Mutational analysis of a nanobody designed against PqqD

The target is coenzyme PQQ synthesis protein D (PqqD) from Paenibacillus.

Target sequence: MASYIHKEKFEVLELDGESVILNADAFMVTTLNEVGSFCWSLLHEPCTIRQMIQTVQTHYAVEDESIEQDIEQFVTHLMDCGLIRHAS

Starting nanobody, numbered sequentially along the chain: QVQLAETGGGLVQPGGARTLSCAASESTFSKYNMGWYRQAPGKPRELVAEIRVFNLTNYGDSLKGRFTISRDNAANTVNLQMNNLAPEDTALYYCNARRRGRYVVDDYWGQGTQVTVSS

A model of the two together, with the target as the first chain:
């Protein structure tokens, strides 16, 4: 199972459960809503998609399987824009 | 990684016209909504124009009619036609590529091109 982690320490502005991540080297600004910010916080340590799904489901008391696809797409999005890497 | 290159800035007389161009890759155009923003000294960055899927456009307040955003798919550019320019249009104009996900929005910015309208 692949695990993921923040690619590096990015500058992050947090407000009201949302986050703005700055990647000046790429001229990129990334905004995370409340759920995105929560998932982002889990990636301070190596985390698999399965672990992230389980943690989100427990935290929000949700057992809906649609979260699985949303989290997979979120991780793919963060990989595409260079914010996370494989931790292995 | 998305890279954006703006051209077309410079000095313009009041009432004049200018076209700004932003070059990007074909893969950027397929994945991102493209837009133009501007920032005058001491003011926040503001939307000028955005072009989305199916050429849906959105303009900043009072700019529609004077400013027109268009996409040139053959050249892989997004162009901003500015007409009847006035001193208040003086600003650094930025190209933007934005992708929206359910939990995340990522924005890429060009370095900006200066447009100066003489008084």
């Amino acid at each position: 199972m692949a695990s993921y982690i923040h690619k590096e320490k990015f500058e992050v502005l947090e407000l009201d459960g949302e986050s703005v991540i700055l990647n000046a080297d790429a001229f990129m600004v990334t905004t995370l809503n409340e759920v995105g910010s929560f998932c982002w916080s889990l990636l301070h340590e190596p985390c698999t998609i399965r672990q992230m799904i389980q943690t989100v489901q427990t935290h929000y008391a949700v057992e809906d399987e649609s979260i699985e696809q949303d989290i997979e797409q979120f991780v793919t999005h963060l990989m595409d824009c260079g914010l996370i890497r494989h931790a292995s | 990684q998305v890279q954006l290159a703006e051209t077309g800035g410079g000095l313009v007389q009041p009432g004049g016209a200018r076209t700004l161009s932003c070059a990007a890759s074909e893969s950027t155009f397929s994945k991102y909504n493209m837009g133009w923003y501007r920032q005058a000294p001491g003011k926040p960055r503001e939307l000028v124009a955005e072009i989305r899927v199916f050429n849906l456009t959105n303009y900043g307040d009072s700019l529609k009619g004077r400013f027109t955003i268009s996409r040139d798919n053959a050249a892989n550019t997004v162009n901003l036609q500015m007409n009847n320019l006035a001193p208040e249009d003086t600003a650094l104009y930025y190209c933007n590529a934005r992708r929206r996900g359910r939990y995340v929005v990522d924005d890429y910015w060009g370095q900006g091109t200066q447009v100066t309208v003489s008084s």

The structures and effects on binding described here are computed, and should be read as plausible estimates rather than measurements.

1. The mutation Y108S, in the binder's CDR3, is predicted to destabilize the complex severely. In the starting design, which serves as the reference, Y108 rests against the target's M28, whereas the mutant cannot be placed on the target with confidence. Serine keeps a hydroxyl but lacks the ring, which suggests that aromatic packing against the methionine matters.

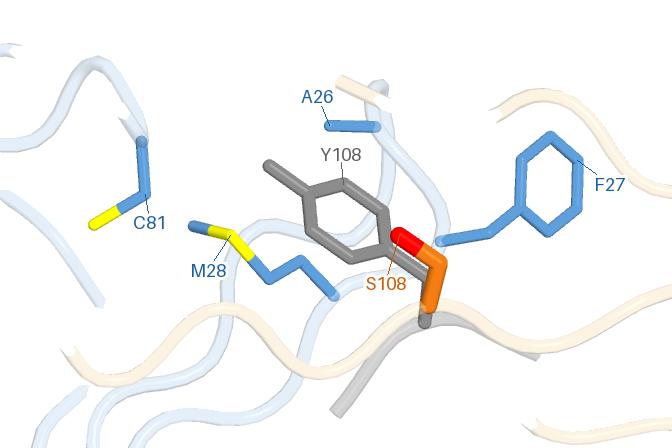
Y108S overlaid on the reference pose, with the old side chain in gray, the new one in orange and target residues A26, F27, M28 and C81 in blue. The close-ups each come from a single predicted structure, whose polar contacts are dashed; only those that persist from model to model count as bonds in the text.

2. The mutant Y103R/V105P/Y108D ranks far below the reference and has no reliable binding mode. In the reference, Y103 lies against the target's V35, G36, D70, I71 and F74, while the backbones of Y103 and V105 pair with the target's N33 and T31, respectively. Proline lacks the amide hydrogen used in strand pairing, and both tyrosines give way to charged residues, so any of the mutations could be responsible.

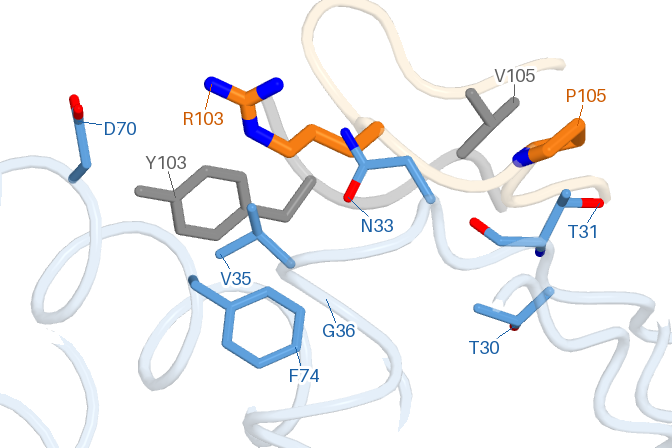
Y103R and V105P overlaid on the reference pose, near target residues T31, N33, V35 and F74.

3. For R99T/D106Y/Y108H, predicted affinity is much lower. The reference uses R99 to contact the target's H77 and form a salt bridge with its D80, and D106 to fit against its T30 and hydrogen-bond to H77. The mutant's placement is too uncertain to reveal new contacts. Crowding by Y106 and poorer cover of the target's M28 by H108 are both possible, but neither is isolated.

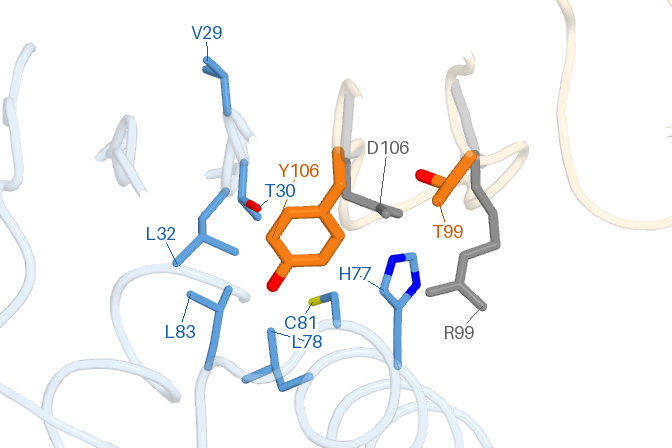
D106Y and R99T superimposed on the reference pose, with target residues T30, H77, L78 and C81.

4. G101T, also in CDR3, is strongly disfavored by the calculation. Glycine only grazes the target's H77, whereas threonine packs against it and forms a hydrogen bond. Meanwhile the binder's D106 loses its own hydrogen bond to H77 and gains contact with the target's M28. The exchange may be a poor one, or the loop may need the backbone freedom of glycine.

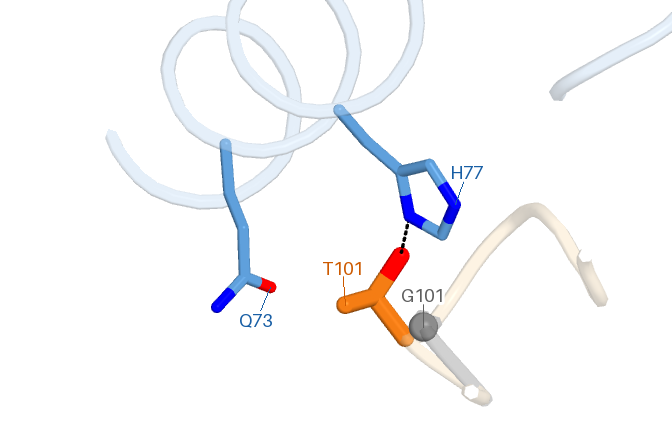
G101T beside target residues Q73 and H77.

5. With F54Q/R102K/V105T, predicted affinity is higher, and this mutant becomes the reference. Position 54, in CDR2, has no persistent contact with the target before or after. K102 reproduces the arginine's salt bridge to the target's D70 and its backbone hydrogen bond to N33, and T105 keeps the backbone pairing with the target's T31. Threonine, like valine, is β-branched and suits an extended strand, but these contacts do not explain the gain, and no one mutation can be credited.

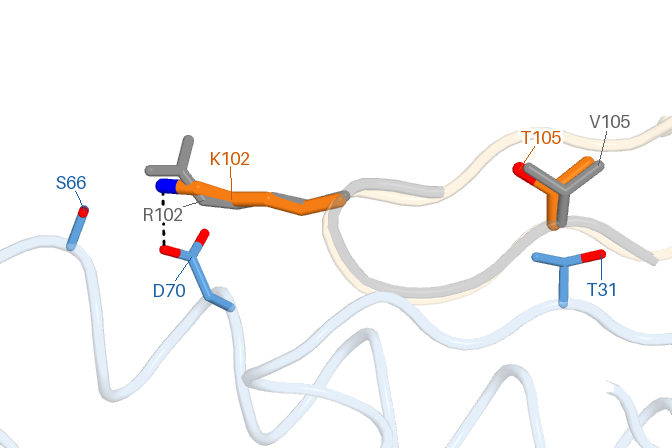
R102K and V105T with target residues T31, S66 and D70.

6. Y103K/T105I/D107G ranks far below the new reference. The original residues pair through their backbones with the target's N33, T31 and V29, respectively, and no dependable arrangement emerges for the mutant. Lysine lacks the flat surface that Y103 presents to the target's helices, and glycine may loosen the strand, although their effects cannot be separated.

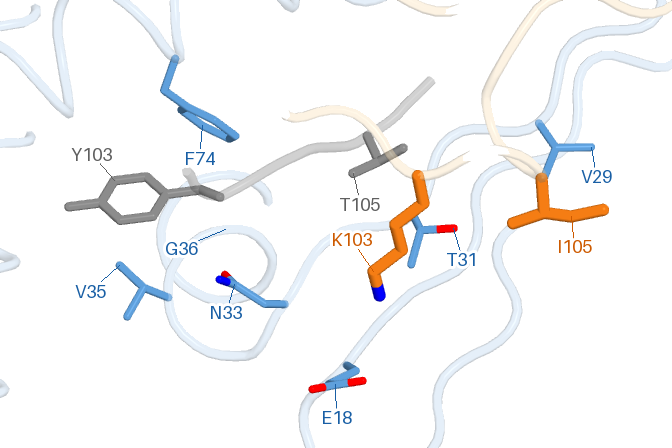
Y103K and T105I overlaid on the reference pose, near target residues T31, N33, V35 and F74.

7. The calculation disfavors R99N/D106Q/D107V. N99 gives up the salt bridge to the target's D80 and scarcely reaches its H77. Q106 hydrogen-bonds to the target's T30 and H77 and extends to M28 and C81, while V107 preserves the backbone bond to the target's V29. The richer contacts at 106 thus accompany a net predicted loss, whose source remains unresolved.

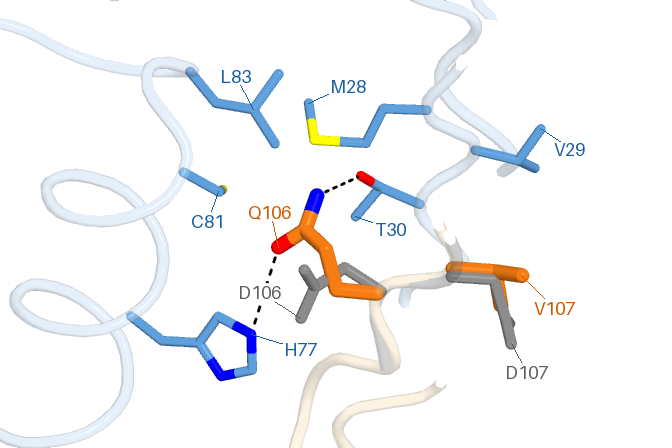
D106Q and D107V among target residues M28, V29, T30, H77 and C81.

8. R99L leaves predicted affinity essentially unchanged, and the reference is retained. Leucine still leans on the target's H77 but cannot form the salt bridge with D80, and the binder's D106 gains a hydrogen bond to the target's T30. Either the salt bridge contributes little, as is common for exposed ion pairs, or the other changes compensate for it.

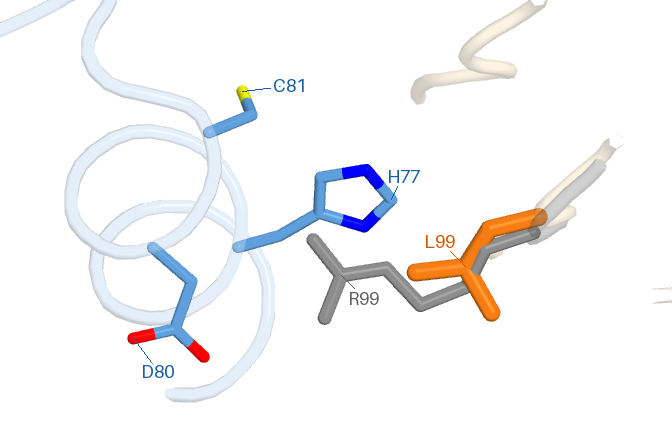
R99L next to target residues H77, D80 and C81.

9. R99T/G101A/D107E is predicted to destabilize the complex. T99 loses the salt bridge to the target's D80 and most of the contact with H77, against which A101 now packs. E107 retains the backbone pairing, and D106 gains a hydrogen bond to the target's T30. The binder's K102, however, loses its backbone bond to the target's N33, which may reflect a shift in the loop once the neighboring glycine is replaced.

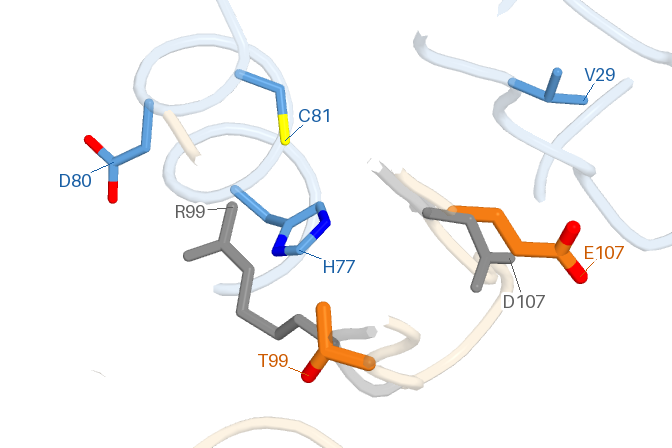
D107E and R99T with target residues V29, H77, D80 and C81.

10. Y103D lowers predicted affinity sharply. The tyrosine of the reference covers the target's V35, G36, D70 and F74, and with aspartate in its place the bound geometry is uncertain. This single mutation shows that position 103 is sensitive in its own right. A short carboxylate presumably suits neither the largely nonpolar patch nor the like charge of D70.

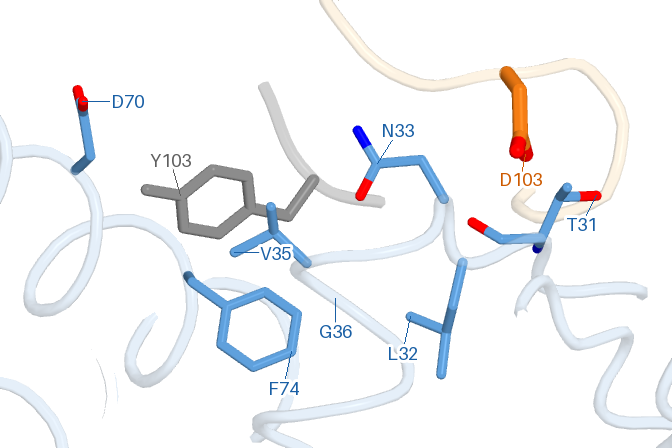
Y103D superimposed on the reference pose, facing target residues N33, V35, G36, D70 and F74.

11. The combination V104N/D106E/D107P is heavily disfavored by the calculation and yields no trustworthy complex. In the reference, V104 sits against the target's L32, F74 and H77, where a polar amide would probably be costly to bury. Proline may also disrupt the backbone pairing with the target's V29, and glutamate lengthens the side chain that bonds to H77. Their separate contributions are unknown.

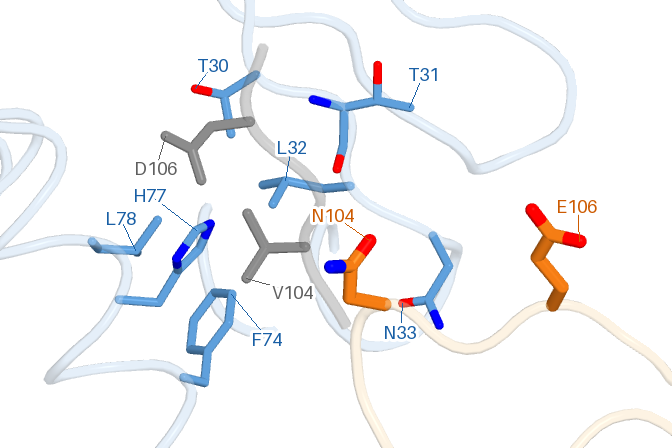
V104N and D106E near target residues T30, L32, F74 and H77.

12. G101P ranks lower than the reference. Proline makes fuller contact with the target's H77 than glycine does, and D106 gains a hydrogen bond to the target's T30. On either side of the proline, however, R99 loses its salt bridge to the target's D80 and K102 its backbone bond to the target's N33. As with threonine, added contact at 101 seems to come at the expense of the surrounding loop.

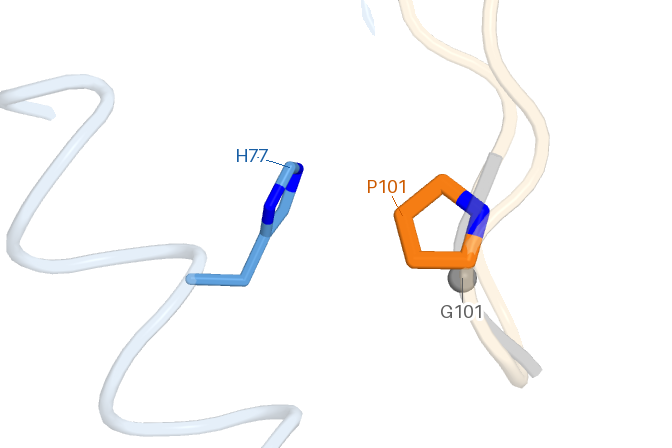
G101P against target residue H77.

13. Predicted affinity is lower for G101V/D106N/D107Y. V101 packs against the target's H77, N106 hydrogen-bonds to its T30 and H77, and Y107 adds packing on its V29 while keeping the backbone bond. Yet the binder's R99 and K102 lose the same interactions as in G101P. That resemblance points toward the loss of glycine, without excluding the other mutations.

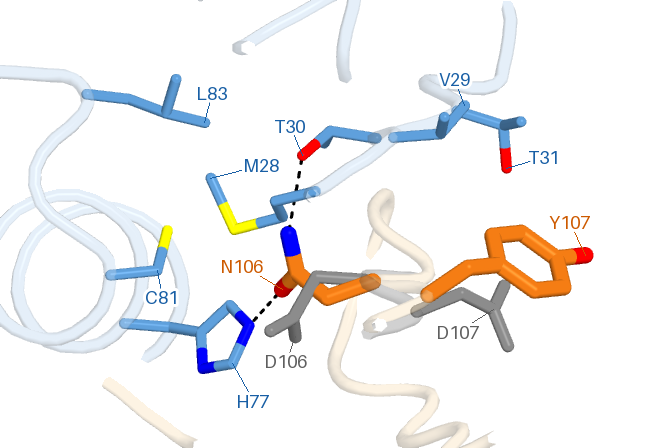
D106N and D107Y with target residues M28, V29, T30 and H77.

14. Y103R, on its own, is predicted to destabilize the complex greatly. No well-defined binding mode replaces the one in which tyrosine covers the target's V35, G36, D70 and F74. Arginine could in principle pair with D70, but it fares as poorly as aspartate. The site appears to prefer an aromatic ring to a charge of either sign.

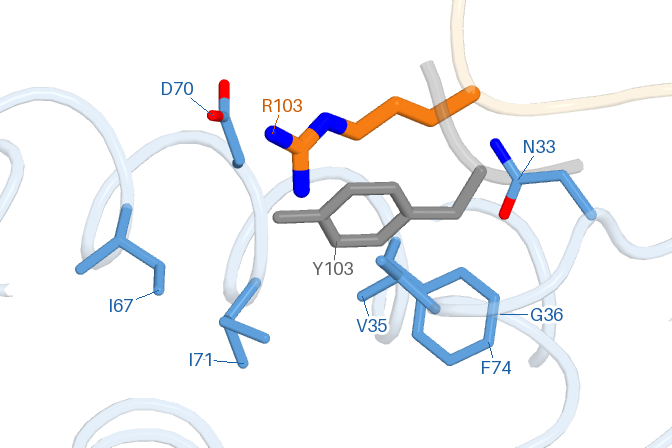
Y103R overlaid on the reference pose, among target residues V35, G36, D70, I71 and F74.

15. The mutant V104L ranks far lower than the reference. Valine fits against the target's L32, F74 and H77, whereas the leucine mutant cannot be positioned reliably. Since both residues are hydrophobic, shape is the likely cause. Leucine branches farther from the backbone and favors an extended strand less than valine does.

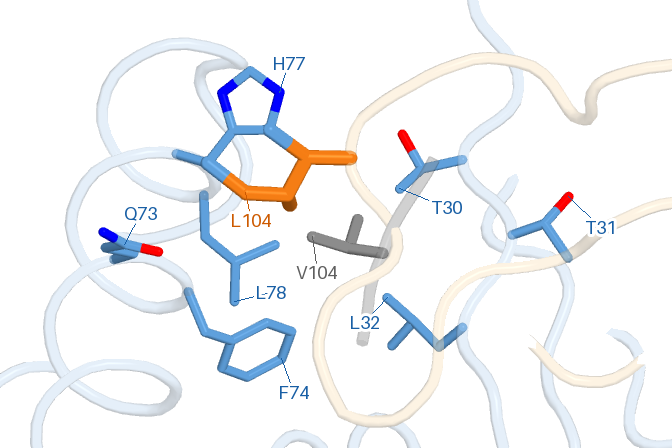
V104L with target residues T30, L32, F74, H77 and L78.

16. D106T is predicted to stabilize the complex and is carried forward into the reference. Aspartate packs against the target's T30 and H77 but hydrogen-bonds only to H77. Threonine bonds to both and also contacts the target's M28 and C81. Its hydroxyl and methyl groups plausibly suit this mixed polar and nonpolar site without burying a charge. Q106 makes similar contacts in a disfavored mutant, so threonine's compact shape may matter too, or the accompanying mutations may mask a benefit there.

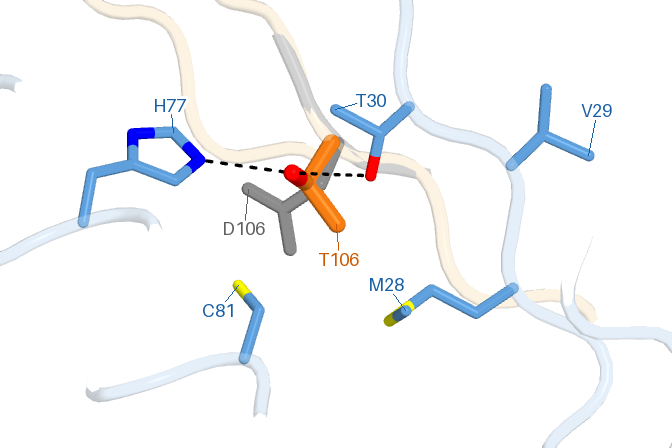
D106T among target residues M28, V29, T30, H77 and C81.

17. V104I ranks about level with the new reference, which keeps its valine. Isoleucine preserves the contacts with the target's L32, F74 and H77 and also reaches T30 and L78, without a clear predicted benefit. Its tolerance, set against the result for its isomer leucine in the previous reference, suggests that β-branching matters more here than added contact.

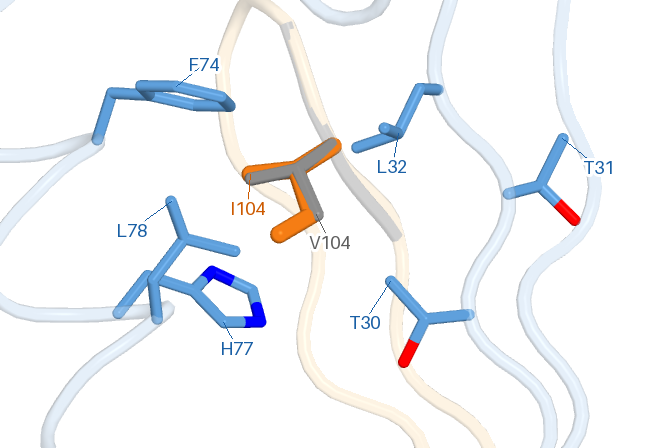
V104I beside target residues T30, L32, F74, H77 and L78.

18. G101H/K102L/Y103N is disfavored by the calculation. H101 packs against the target's H77, while L102 keeps its backbone bond to the target's N33 but forfeits the packing and salt bridge with D70. N103 remains paired with N33, adds a hydrogen bond to it and still touches the target's V35, yet no longer covers G36, D70 or F74. The binder's K31, in CDR1, also loses a salt bridge to the target's D80. Several losses could therefore contribute.

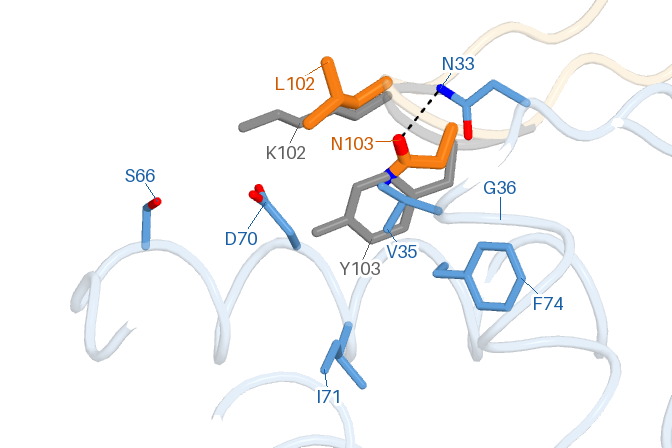
Y103N and K102L near target residues N33, V35, G36, D70 and F74.

19. With V104A/T106G/D107N, predicted affinity falls steeply. A104 retains contact only with the target's F74, and G106 merely brushes the surface, losing threonine's hydrogen bonds and packing. N107 keeps the backbone bond to the target's V29, and Y103 gains contact with its I71. The likeliest reading is that shortening both 104 and 106 leaves the space between the target's strand and helix underfilled.

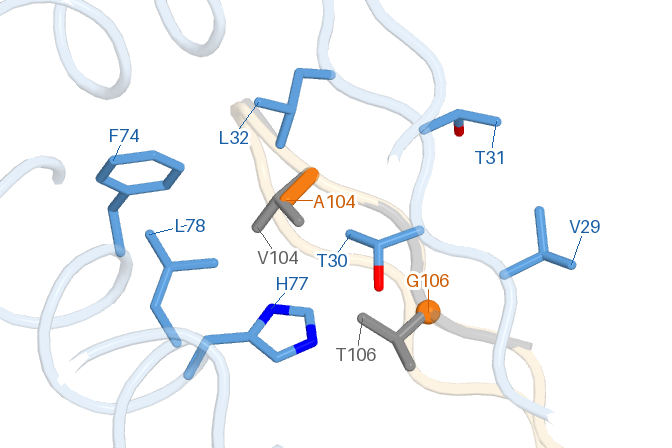
V104A and T106G with target residues V29, T30, L32, F74 and H77.

The best design overall carries F54Q/R102K/V105T/D106T, and its predicted affinity is far higher than that of the starting nanobody.

Final sequence: QVQLAETGGGLVQPGGARTLSCAASESTFSKYNMGWYRQAPGKPRELVAEIRVQNLTNYGDSLKGRFTISRDNAANTVNLQMNNLAPEDTALYYCNARRRGKYVTTDYWGQGTQVTVSS

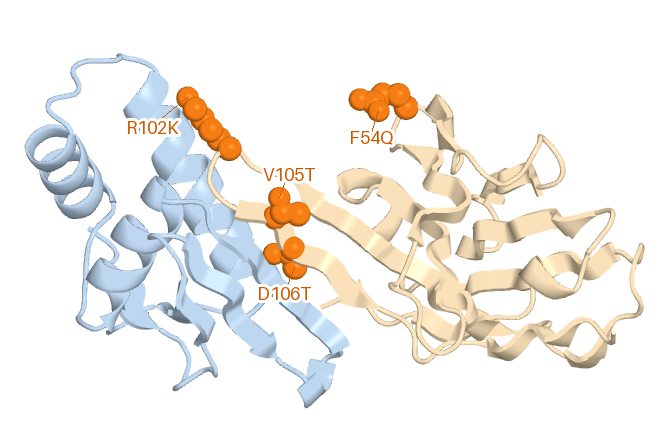
The final complex, with the target in pale blue, the binder in pale orange and the side chains changed by F54Q/R102K/V105T/D106T as orange spheres.

Taken together, the predictions favor a binder whose CDR3 runs as an extended strand along the edge of the target's sheet. Binder positions 103, 105 and 107 and the framework residue W109 pair through their backbones with the target's N33, T31, V29 and F27, respectively, and the binder's Q111 rests on F27. Along this strand, the calculation prefers tyrosine at 103, over the target's V35, G36, D70 and F74, and a β-branched hydrophobic residue at 104, either valine or isoleucine, against the target's L32, F74 and H77. At 106 it favors threonine, which combines hydrogen bonds to the target's T30 and H77 with packing on M28 and C81. At 108 it favors keeping the tyrosine that also lies on M28.

In the preceding loop, the predictions favor glycine at 101. Lysine or arginine at 102 can pair with the target's D70, whereas the salt bridge from R99 appears dispensable when leucine maintains the contact with the target's H77. The changes to avoid, by these predictions, are a charge at 103, leucine at 104, a small polar residue at 108 and replacement of G101. Proline or glycine within the pairing strand, and small or polar residues at 104, also look unfavorable, although that evidence comes only from combined mutations. Added contacts alone are a poor guide to predicted affinity, especially when they disturb those the loop already makes.